Engineer: The target is pyridoxal phosphate homeostasis protein, from Planctomycetota.
Target sequence: MFSSNAQSLTIRSNLDHVVQRKDAACRQAGRNPNEVRLVGVTKYVDELLARILCTAGCFDLAESRPQRIWKMAESLADFSALQWHLIGHLQRNKVRRTLESVSLIHTVDSQELIDSIEFESKRRNQTTHLLIEVNLSGDPARTGCMMSDTPRLVEFAQSKPHCCVKGLMGMAGISEDIGAARRDFSRLRVERDRIAGTNTAQLPELSMGMTADFEDAILEGATIVRIGSALWQGVLKQGSHD
Starting binder, 75 residues: ISELYDSAKSSDDFLIALLDYDPELAERVSEEVIEAAQRHGILDEDGYPTSAEAKARKEEFFQERLAEIRRREGW

Backbone model:
């Protein structure tokens, strides 16, 4: 056993604290804690730190770059329970290899990407789980499909035999207004409900909320929260983000 | 490879076609283009355009880098 007990204790303490906050937010919202998955964001950490987080019991991990999923999935292959989440851009030529390891793609915002995912999923005789990323900011320079296009994009993805649309993903916009993040999360939930109609189980997931705002996201119905910096507090060098 | 490059309608289409012919080469070429885009501020660390201007320039930047790689590799 190597002598990194301090890192292990710090990461375990950070994870325990975030879980306590998540559970408290669920209780405040009148929700079962099992309704919300905590996804640990590993994009600025190496395999050693990610392994420590897995050993502490967090098996939903997220990367923003497909090639990092490829590397991390190989390095952590001994953890059979790992579920890899892609939370950044997926270039169409990286779909084939990404499908070998990914459990959920959060960042689908185009018909072209959906077509590529369908094509490669069919080749593998597998169904790929995805979320449609919705641009909550209203700024067309930001990622995600426009809210007005979301119903059509969901319908397009649902028409594909090897795609399973699990819900929506969004990020709160930048605002000085207290409560702006909750309004953004509420808009995403309302849009998911509108698209799902009477069968909200067809679109069960709302991936929204990060370190700074995940409690508010839970109050507005989040089912997946994406936590980076809070998990790595005290173990990352100055200058790291999220 | 020259025929794939000449017939592709976009950088994405070329890279996808290249993947079918030589998957390891396609990976290296794609990574080189993306890393260059990140160094030049076209893409952020997550692979998204850094601004509206960067978004509008992305395809042109990718094509310029692919042309450079083509000249270097001789295809």
């Amino acid at each position: 056993m190597f002598s990194s007990n301090a890192q292990s204790l710090t990461i375990r303490s950070n994870l325990d604290h975030v879980v306590q906050r998540k559970d408290a937010a669920c209780r405040q919202a009148g929700r079962n804690p099992n309704e919300v998955r905590l996804v640990g964001v590993t994009k600025y950490v190496d395999e050693l730190l990610a392994r420590i987080l897995c050993t502490a019991g967090c098996f939903d991990l997220a990367e923003s770059r497909p090639q990092r999923i490829w590397k991390m999935a190989e390095s952590l292959a001994d953890f059979s329970a790992l579920q890899w989440h892609l939370i950044g851009h997926l270039q169409r030529n990286k779909v084939r290899r990404t499908l070998e390891s990914v459990s959920l793609i959060h960042t689908v915002d185009s018909q072209e990407l959906i077509d590529s995912i369908e094509f490669e999923s069919k080749r593998r005789n597998q169904t790929t789980h995805l979320l449609i990323e919705v641009n909550l900011s209203g700024d067309p320079a930001r990622t995600g499909c426009m809210m007005s296009d979301t119903p059509r994009l969901v319908e397009f993805a649902q028409s594909k035999p090897h795609c399973c649309v699990k819900g929506l993903m969004g990020m709160a916009g930048i605002s000085e207004d207290i409560g702006a993040a909750r309004r953004d999360f509420s808009r995403l939930r309302v849009e998911r409900d509108r698209i799902a109609g009477t069968n909200t189980a067809q679109l069960p997931e709302l991936s929204m909320g990060m370190t700074a705002d995940f409690e508010d996201a839970i109050l507005e119905g989040a089912t997946i929260v994406r936590i980076g910096s809070a998990l790595w507090q005290g173990v990352l060098k100055q200058g790291s983000h999220d | 490879i020259s025929e794939l490059y000449d017939s592709a309608k976009s950088s994405d289409d070329f890279l996808i076609a290249l993947l079918d012919y030589d998957p390891e080469l396609a990976e290296r070429v794609s990574e080189e283009v993306i890393e260059a885009a990140q160094r030049h501020g076209i893409l952020d660390e997550d692979g998204y355009p850094t601004s509206a201007e960067a978004k509008a320039r992305k395809e042109e930047f990718f094509q310029e880098r692919l042309a450079e790689i083509r000249r270097r590799e001789g295809w």
Every structure and every binding verdict here comes from computed interface scores, not from laboratory measurement. The first variant makes two changes in the binder: tyrosine 48 to leucine, in a loop, and lysine 55 to valine, in helix 4. Is binding to the target enhanced?

Analyst: No, it is predicted to be greatly diminished, so the starting design stays the parent. In the parent, the binder's Tyr48 lies against the target's Gly88, His89 and Thr143, and hydrogen-bonds to Glu133 and the backbone of His89. Lys55 hydrogen-bonds to the backbone of the target's Pro140. Leucine and valine can make neither kind of side-chain hydrogen bond, which may be why the model no longer finds a reliable docked arrangement. The two losses can't be separated here.

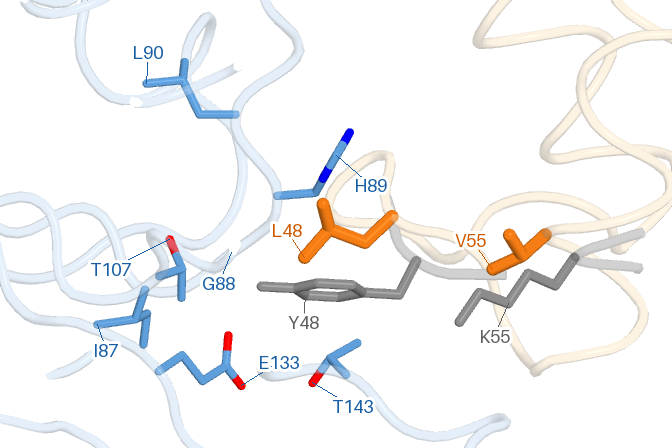
Close-up of tyrosine 48 to leucine and lysine 55 to valine, laid onto the earlier design's pose, with the old side chains in gray, the new ones in orange and the target's Ile87, Gly88, His89, Leu90, Thr107, Glu133 and Thr143 in blue. Here and below, any dashes link polar atoms that lie close in one sampled model; the description keeps to bonds found in a majority of the models.

Engineer: The next variant has three changes: tyrosine 21 to glutamate in helix 2, isoleucine 34 to phenylalanine in helix 3, and tyrosine 48 to phenylalanine in the loop. Should I expect them to boost binding?

Analyst: Yes, a boost is predicted, and all three changes carry forward into a new parent. Phe48 gives up the hydrogen bonds of Tyr48 but still lies against the target's Gly88, His89 and Thr143, and now reaches Thr107 too. Residue 34 rests on the target's Gln91 before and after, while residue 21 has no steady contact either way. Elsewhere, the binder's Asp12 comes to rest against Arg92. Keeping an aromatic ring at 48 probably preserves the fit there, but the gain belongs to the set, not to any one change.

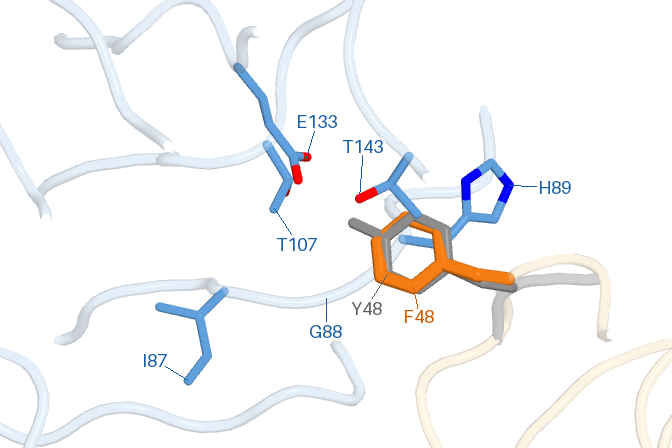
Close-up of tyrosine 48 to phenylalanine, with the target's Ile87, Gly88, His89, Thr107, Glu133 and Thr143.

Engineer: Now a single change at that same loop position, phenylalanine 48 to leucine. Does the variant hold on to the target more tightly?

Analyst: Seemingly not; its predicted grip loosens severely, and the parent stays. Leu48 keeps contact with the target's His89 and Thr143 but loses Gly88 and Thr107. The neighboring loop suffers as well: Glu45 loses its contacts with the target's Tyr44, and Asp46 loses a backbone-to-backbone hydrogen bond with His89. Leucine is greasy but has no flat ring, so the likely inference is that this spot needs an aromatic side chain, not just a hydrophobic one.

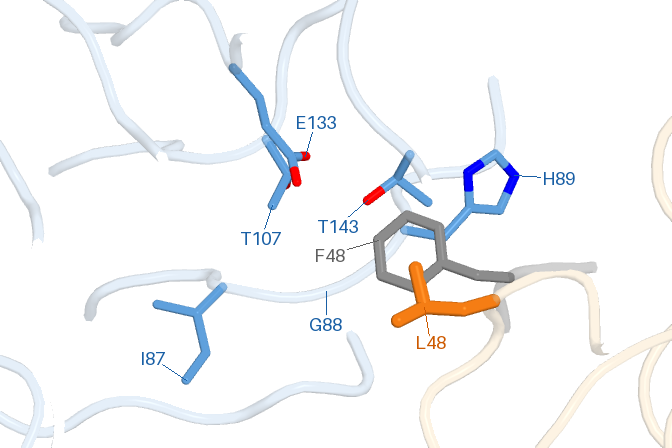
Close-up of phenylalanine 48 to leucine, with the target's Ile87, Gly88, His89, Thr107, Glu133 and Thr143.

Engineer: Three changes again: aspartate 12 to glutamate in helix 2, glutamate 27 to arginine in helix 3, and glycine 47 to leucine in the loop. What consequence do they have for binding?

Analyst: Binding becomes much weaker in the prediction, and the parent is kept. Before the changes, Asp12 rests against the target's Arg92, Glu27 forms a salt bridge with Arg97, and Gly47 just grazes His89. Afterward the model gives no trustworthy placement, so there are no new contacts to read. Putting arginine opposite the target's Arg97 sets like charge against like, a plausible cause, though the other two changes could also contribute.

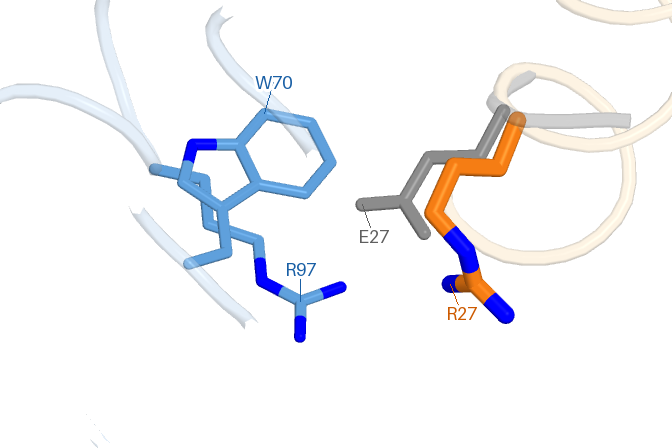
Close-up of glutamate 27 to arginine, laid onto the earlier design's pose, with the target's Trp70 and Arg97.

Engineer: Next is one change in helix 2, aspartate 13 to alanine. Which direction does the affinity for the target move?

Analyst: Downward, by the prediction, so the parent stands. Asp13 forms a salt bridge with the target's Arg92; Ala13 has no steady contact at all. With nothing else changed, the lost charge pairing is the natural explanation.

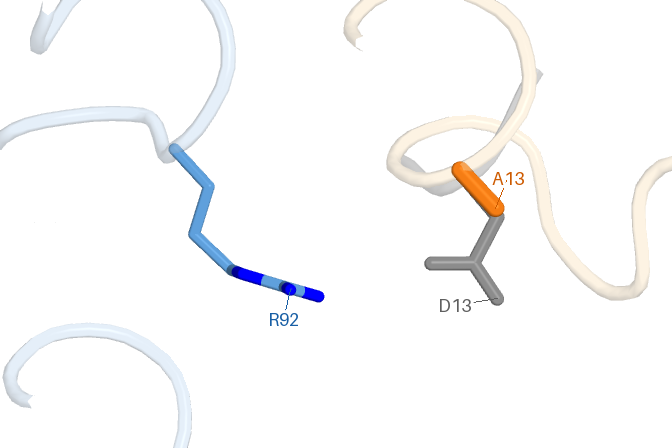
Close-up of aspartate 13 to alanine, with the target's Arg92.

Engineer: The following variant pairs serine 51 to tyrosine, in the loop, with lysine 58 to serine, in helix 4. Is binding enhanced?

Analyst: No, it is predicted to be diminished, and the parent remains. Residue 51 only grazes the target's Ala141, as serine or as tyrosine. Lys58 has a slight contact with His89 that the shorter Ser58 lacks. Asp12 gains a hydrogen bond to the target's Asn93, but Lys55 loses its own to the backbone of Pro140. That loss may outweigh the gain, though which change causes it is unclear.

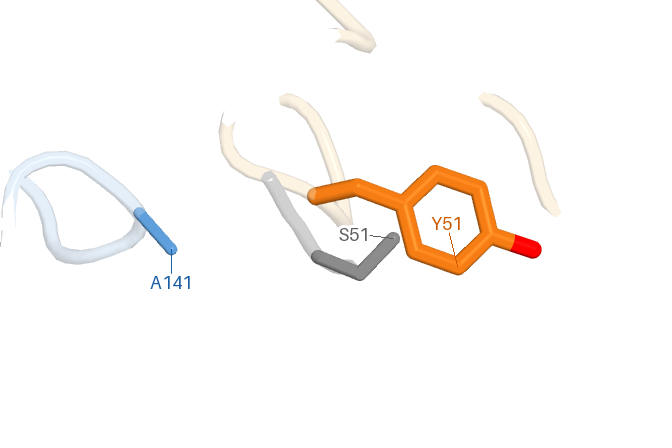
Close-up of serine 51 to tyrosine, with the target's Ala141.

Engineer: Here two greasy residues become polar: isoleucine 16 to glutamate in helix 2, and phenylalanine 34 to glutamine in helix 3. Should I expect a boost?

Analyst: No, expect essentially no change; the prediction is level with the parent, which is retained. Ile16 lies against the target's Arg92 and Asn93. Glu16 stays against Arg92, adds a salt bridge with it and hydrogen-bonds to Ser116. Phe34 gives up its contact with Gln91, while Gln34 hydrogen-bonds to Lys94. New polar contacts seem to make up for the lost hydrophobic ones.

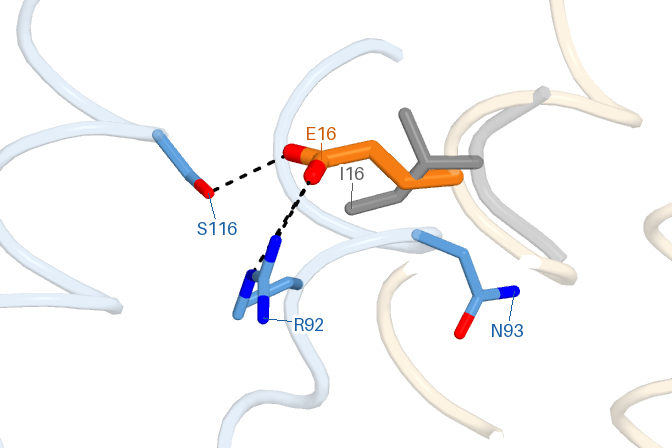
Close-up of isoleucine 16 to glutamate, with the target's Arg92, Asn93 and Ser116.

Engineer: A single change in helix 2, aspartate 20 to tyrosine. Does this variant hold on more tightly?

Analyst: Seemingly not; the predicted grip loosens a great deal, and the parent stays. Asp20 forms a salt bridge with the target's Arg96. Tyr20 instead lies against Arg96 and Phe119 and hydrogen-bonds to Glu120, while the nearby Leu19 loses its contact with Arg96. So the variant touches more target residues yet fares far worse, which suggests that the negative charge facing Arg96 matters more than the added contact.

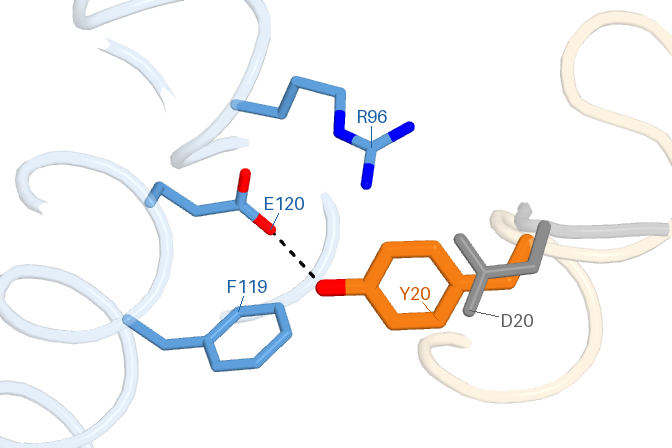
Close-up of aspartate 20 to tyrosine, with the target's Arg96, Phe119 and Glu120.

Engineer: Back to position 13 in helix 2, this time aspartate to tryptophan. What consequence does it have for binding?

Analyst: Binding becomes far weaker in the prediction, and the parent is unchanged. The salt bridge with the target's Arg92 is again given up, and the model can't settle on a dependable pose. Alanine at this position is also predicted to weaken binding, but less severely. Tryptophan's bulk may therefore add a problem beyond the missing charge.

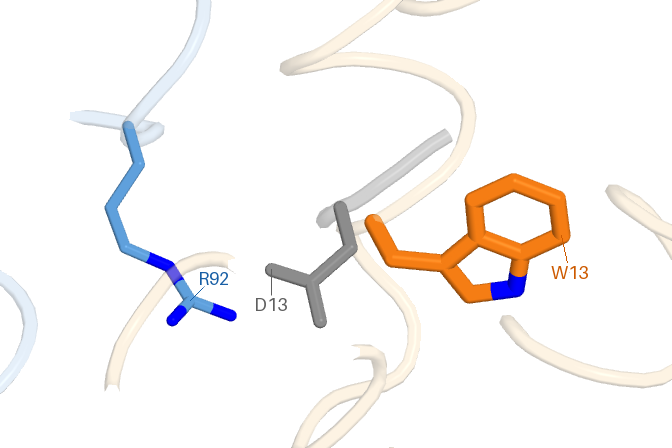
Close-up of aspartate 13 to tryptophan, with the target's Arg92.

Engineer: Now phenylalanine 34 to asparagine in helix 3, together with aspartate 46 to threonine in the loop. Which way does the affinity move?

Analyst: Nowhere, as predicted; it stays about level, and the parent is kept. Asp46 has a salt bridge with the target's Lys43, a hydrogen bond to Ser64 and a backbone pairing with His89, while Thr46 only grazes Arg65 and His89. Glu45 also loses Tyr44, and Phe48 loses Gly88. On the other side, Asn34 hydrogen-bonds to Gln91, Asp12 gains a hydrogen bond to Asn93, and Phe48 reaches Arg142. These gains may offset the losses, but the contacts alone don't settle it.

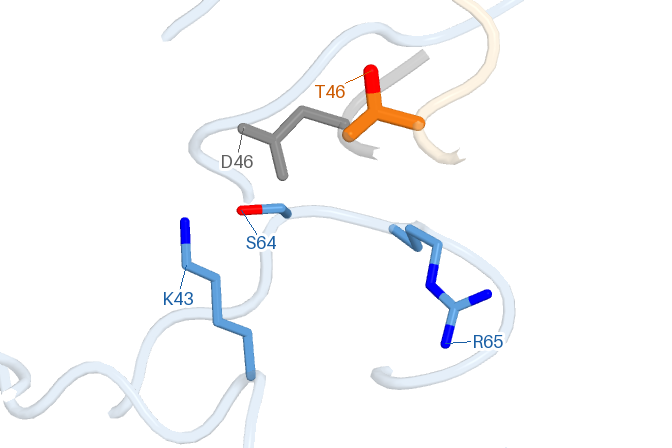
Close-up of aspartate 46 to threonine, with the target's Lys43, Ser64 and Arg65.

Engineer: Two more: leucine 15 to methionine in helix 2, and glutamate 45 to proline in the loop. Is binding enhanced?

Analyst: No, it is strongly diminished in the prediction, leaving the parent in place. Leu15 rests on the target's Asn93, and Glu45 both touches and hydrogen-bonds to Tyr44. No reliable pose survives the pair of changes. Proline has neither the charge nor the polar side chain of glutamate, so it is the likelier culprit, but methionine isn't tested apart from it.

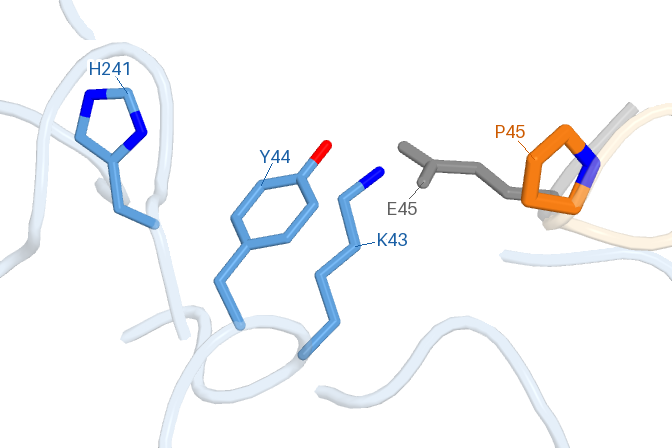
Close-up of glutamate 45 to proline, with the target's Lys43, Tyr44 and His241.

Engineer: Helix 4 next, with lysine 58 to tyrosine and arginine 65 to alanine. Should I expect a boost?

Analyst: Yes, a boost is predicted, and both changes join the parent. Lys58 only skims the target's His89, whereas Tyr58 hydrogen-bonds to Gln91. Asp12 also gains a hydrogen bond to Asn93. Binder residue 65 has no steady target contact before or after. The new polar contacts probably help, although the two changes aren't separated.

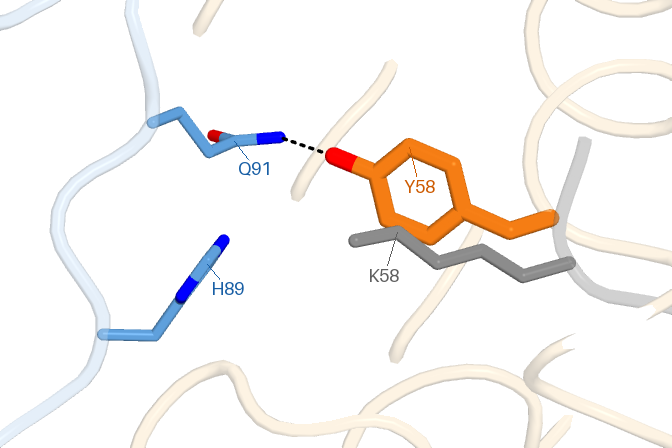
Close-up of lysine 58 to tyrosine, with the target's His89 and Gln91.

Engineer: Three changes: glutamate 27 to glutamine in helix 3, then glutamate 45 to isoleucine and glycine 47 to tyrosine in the loop. Does this variant hold on more tightly?

Analyst: Seemingly not; its predicted grip loosens drastically, and the parent stays. Glu27 is paired with the target's Arg97, and Glu45 now has a salt bridge with Lys43 as well as its contacts with Tyr44. Gly47 only brushes His89. The changes remove two negative charges that face positive target residues, a reasonable explanation for losing a confident pose, though Tyr47 may share the blame.

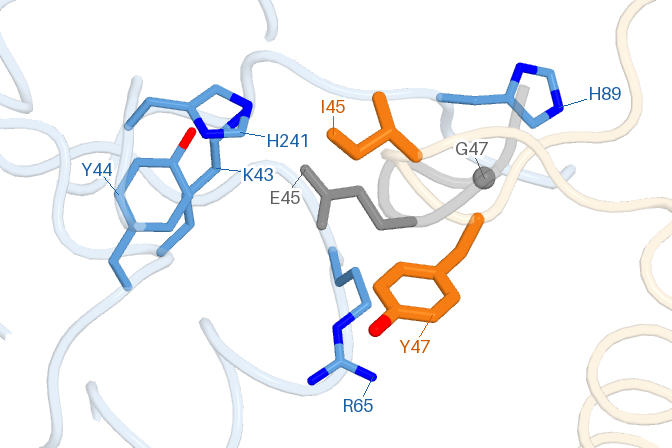
Close-up of glutamate 45 to isoleucine and glycine 47 to tyrosine, with the target's Lys43, Tyr44, Arg65, His89 and His241.

Engineer: One small change in the loop, leucine 43 to valine. What consequence does it have for binding?

Analyst: Binding becomes stronger in the prediction, and valine 43 carries forward. Neither side chain has a steady target contact, and Phe34 even loses its contact with the target's Gln91. The contacts don't explain this gain.

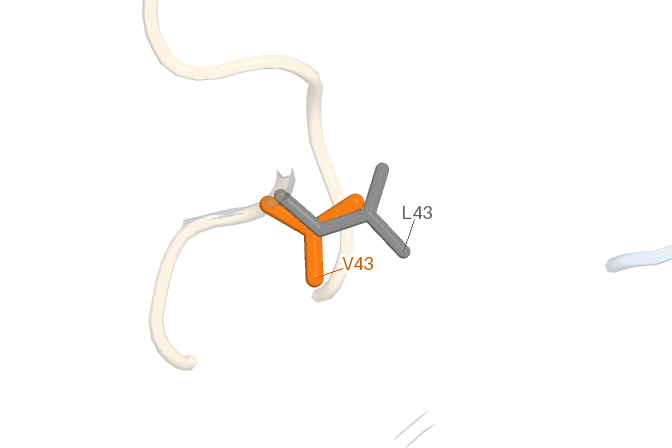
Close-up of leucine 43 to valine, with no target residue close enough to be drawn.

Engineer: Isoleucine 16 to glutamate returns, now with glutamate 27 to aspartate and glutamine 38 to tyrosine, both in helix 3. Which direction does the affinity move?

Analyst: Sharply downward, by the prediction, so the parent holds. Glu16 again forms a salt bridge with the target's Arg92 and hydrogen-bonds to Ser116. Asp27 keeps the salt bridge with Arg97 but, being shorter, no longer rests against it. Gln38 loses a slight contact with Arg65, though the binder's Glu35 picks up a salt bridge there. Asp12 loses its hydrogen bond to the backbone of Asn93, and Tyr58 loses Gln91. Those losses may matter, but no single change can be blamed; glutamate 16 came through level in its earlier pairing.

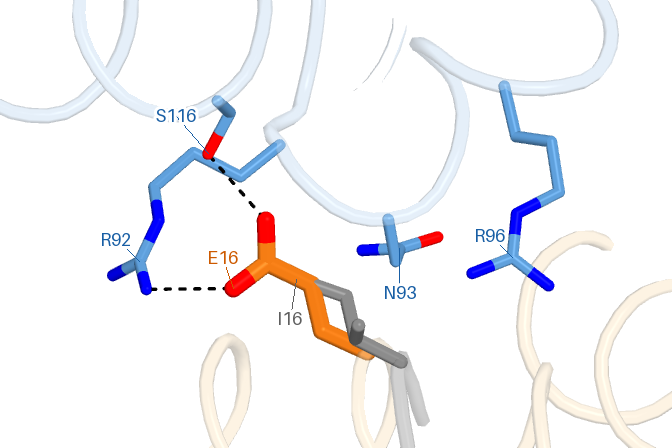
Close-up of isoleucine 16 to glutamate, with the target's Arg92, Asn93, Arg96 and Ser116.

Engineer: A lone change in helix 2, aspartate 12 to histidine. Is binding enhanced?

Analyst: No, it is predicted to be greatly diminished, and the parent is kept. Asp12 rests against the target's Arg92 and hydrogen-bonds to both the side chain and the backbone of Asn93. With His12, the model finds no dependable pose. Losing a negative charge beside Arg92 is the likely reason.

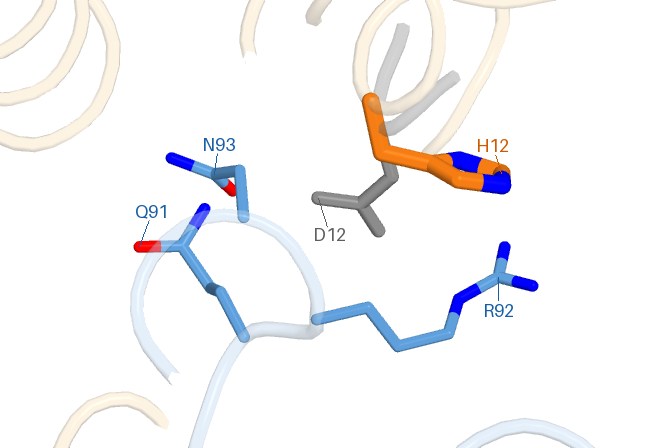
Close-up of aspartate 12 to histidine, with the target's Gln91, Arg92 and Asn93.

Engineer: And leucine 19 to alanine in helix 2, with phenylalanine 62 to leucine in helix 4. Should I expect a boost?

Analyst: No, expect a decline; the prediction is worse than the parent, which stays. Leu19 lies against the target's Arg96, and the smaller Ala19 hardly reaches it. Phe62 gives up a marginal contact with Gln91, and Tyr58 loses its hydrogen bond to the same residue. Reduced side-chain size probably costs contact, but the two changes can't be told apart.

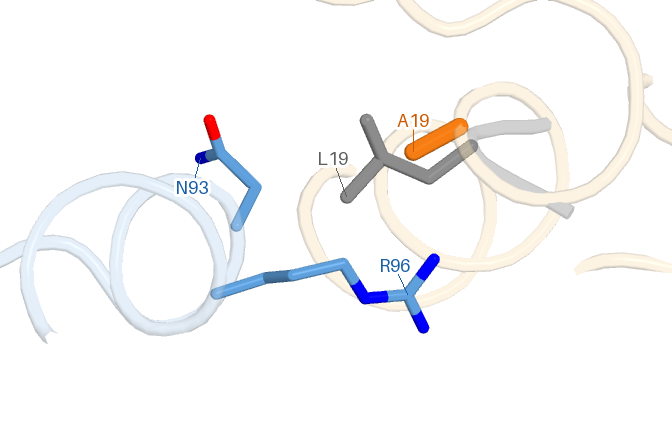
Close-up of leucine 19 to alanine, with the target's Asn93 and Arg96.

Engineer: Which design stands as the best overall?

Analyst: The current parent, predicted to bind far better than the start. It carries glutamate 21, phenylalanine 34, valine 43, phenylalanine 48, tyrosine 58 and alanine 65.
Final binder sequence: ISELYDSAKSSDDFLIALLDEDPELAERVSEEVFEAAQRHGIVDEDGFPTSAEAKARYEEFFQEALAEIRRREGW

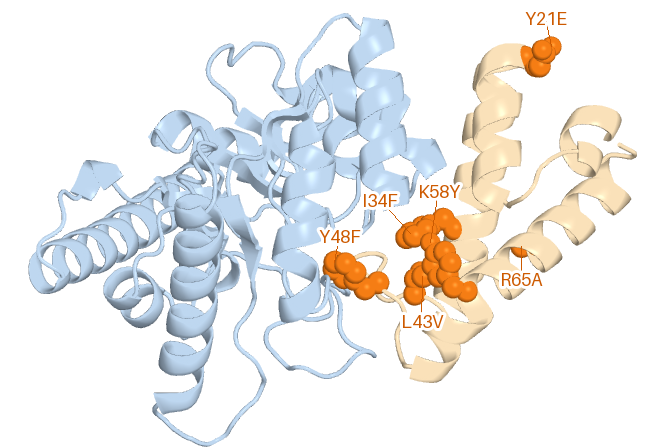
The whole final complex, with the target in pale blue, the binder in pale orange and the side chains that differ from the start as orange spheres.

Engineer: So what does this target want from a binder?

Analyst: The predictions favor acids on helices 2 and 3, facing the target's basic stretch from Arg92 to Arg97. Asp13 and Asp20 have the clearest support, since each weakens predicted binding when replaced alone. Asp12 does too, through its contacts with Arg92 and Asn93. Glu27 probably belongs with them, but it was only ever changed alongside other residues.

In the loop, position 48 favors an aromatic ring against the target's Gly88, His89, Thr107 and Thr143; leucine is a poor substitute. Glu45 is best kept, given its contacts with Lys43 and Tyr44, though its replacements also came in groups. The same caution applies to keeping Lys55 near Pro140 and a full-sized leucine at 19 against Arg96. Tyrosine at 58 looks useful for its polar contacts with His89 and Gln91.

Some positions are more forgiving. Residue 34 accepts hydrophobic or polar side chains, residue 16 tolerates glutamate in one pairing, and Asp46 can become threonine in another without a predicted loss. What to avoid is removing or reversing the acids that face the basic stretch, or trading them for bulky aromatics, even when the new side chain touches more of the target. Valine 43 is a reminder that a predicted gain can come without any visible contact to explain it.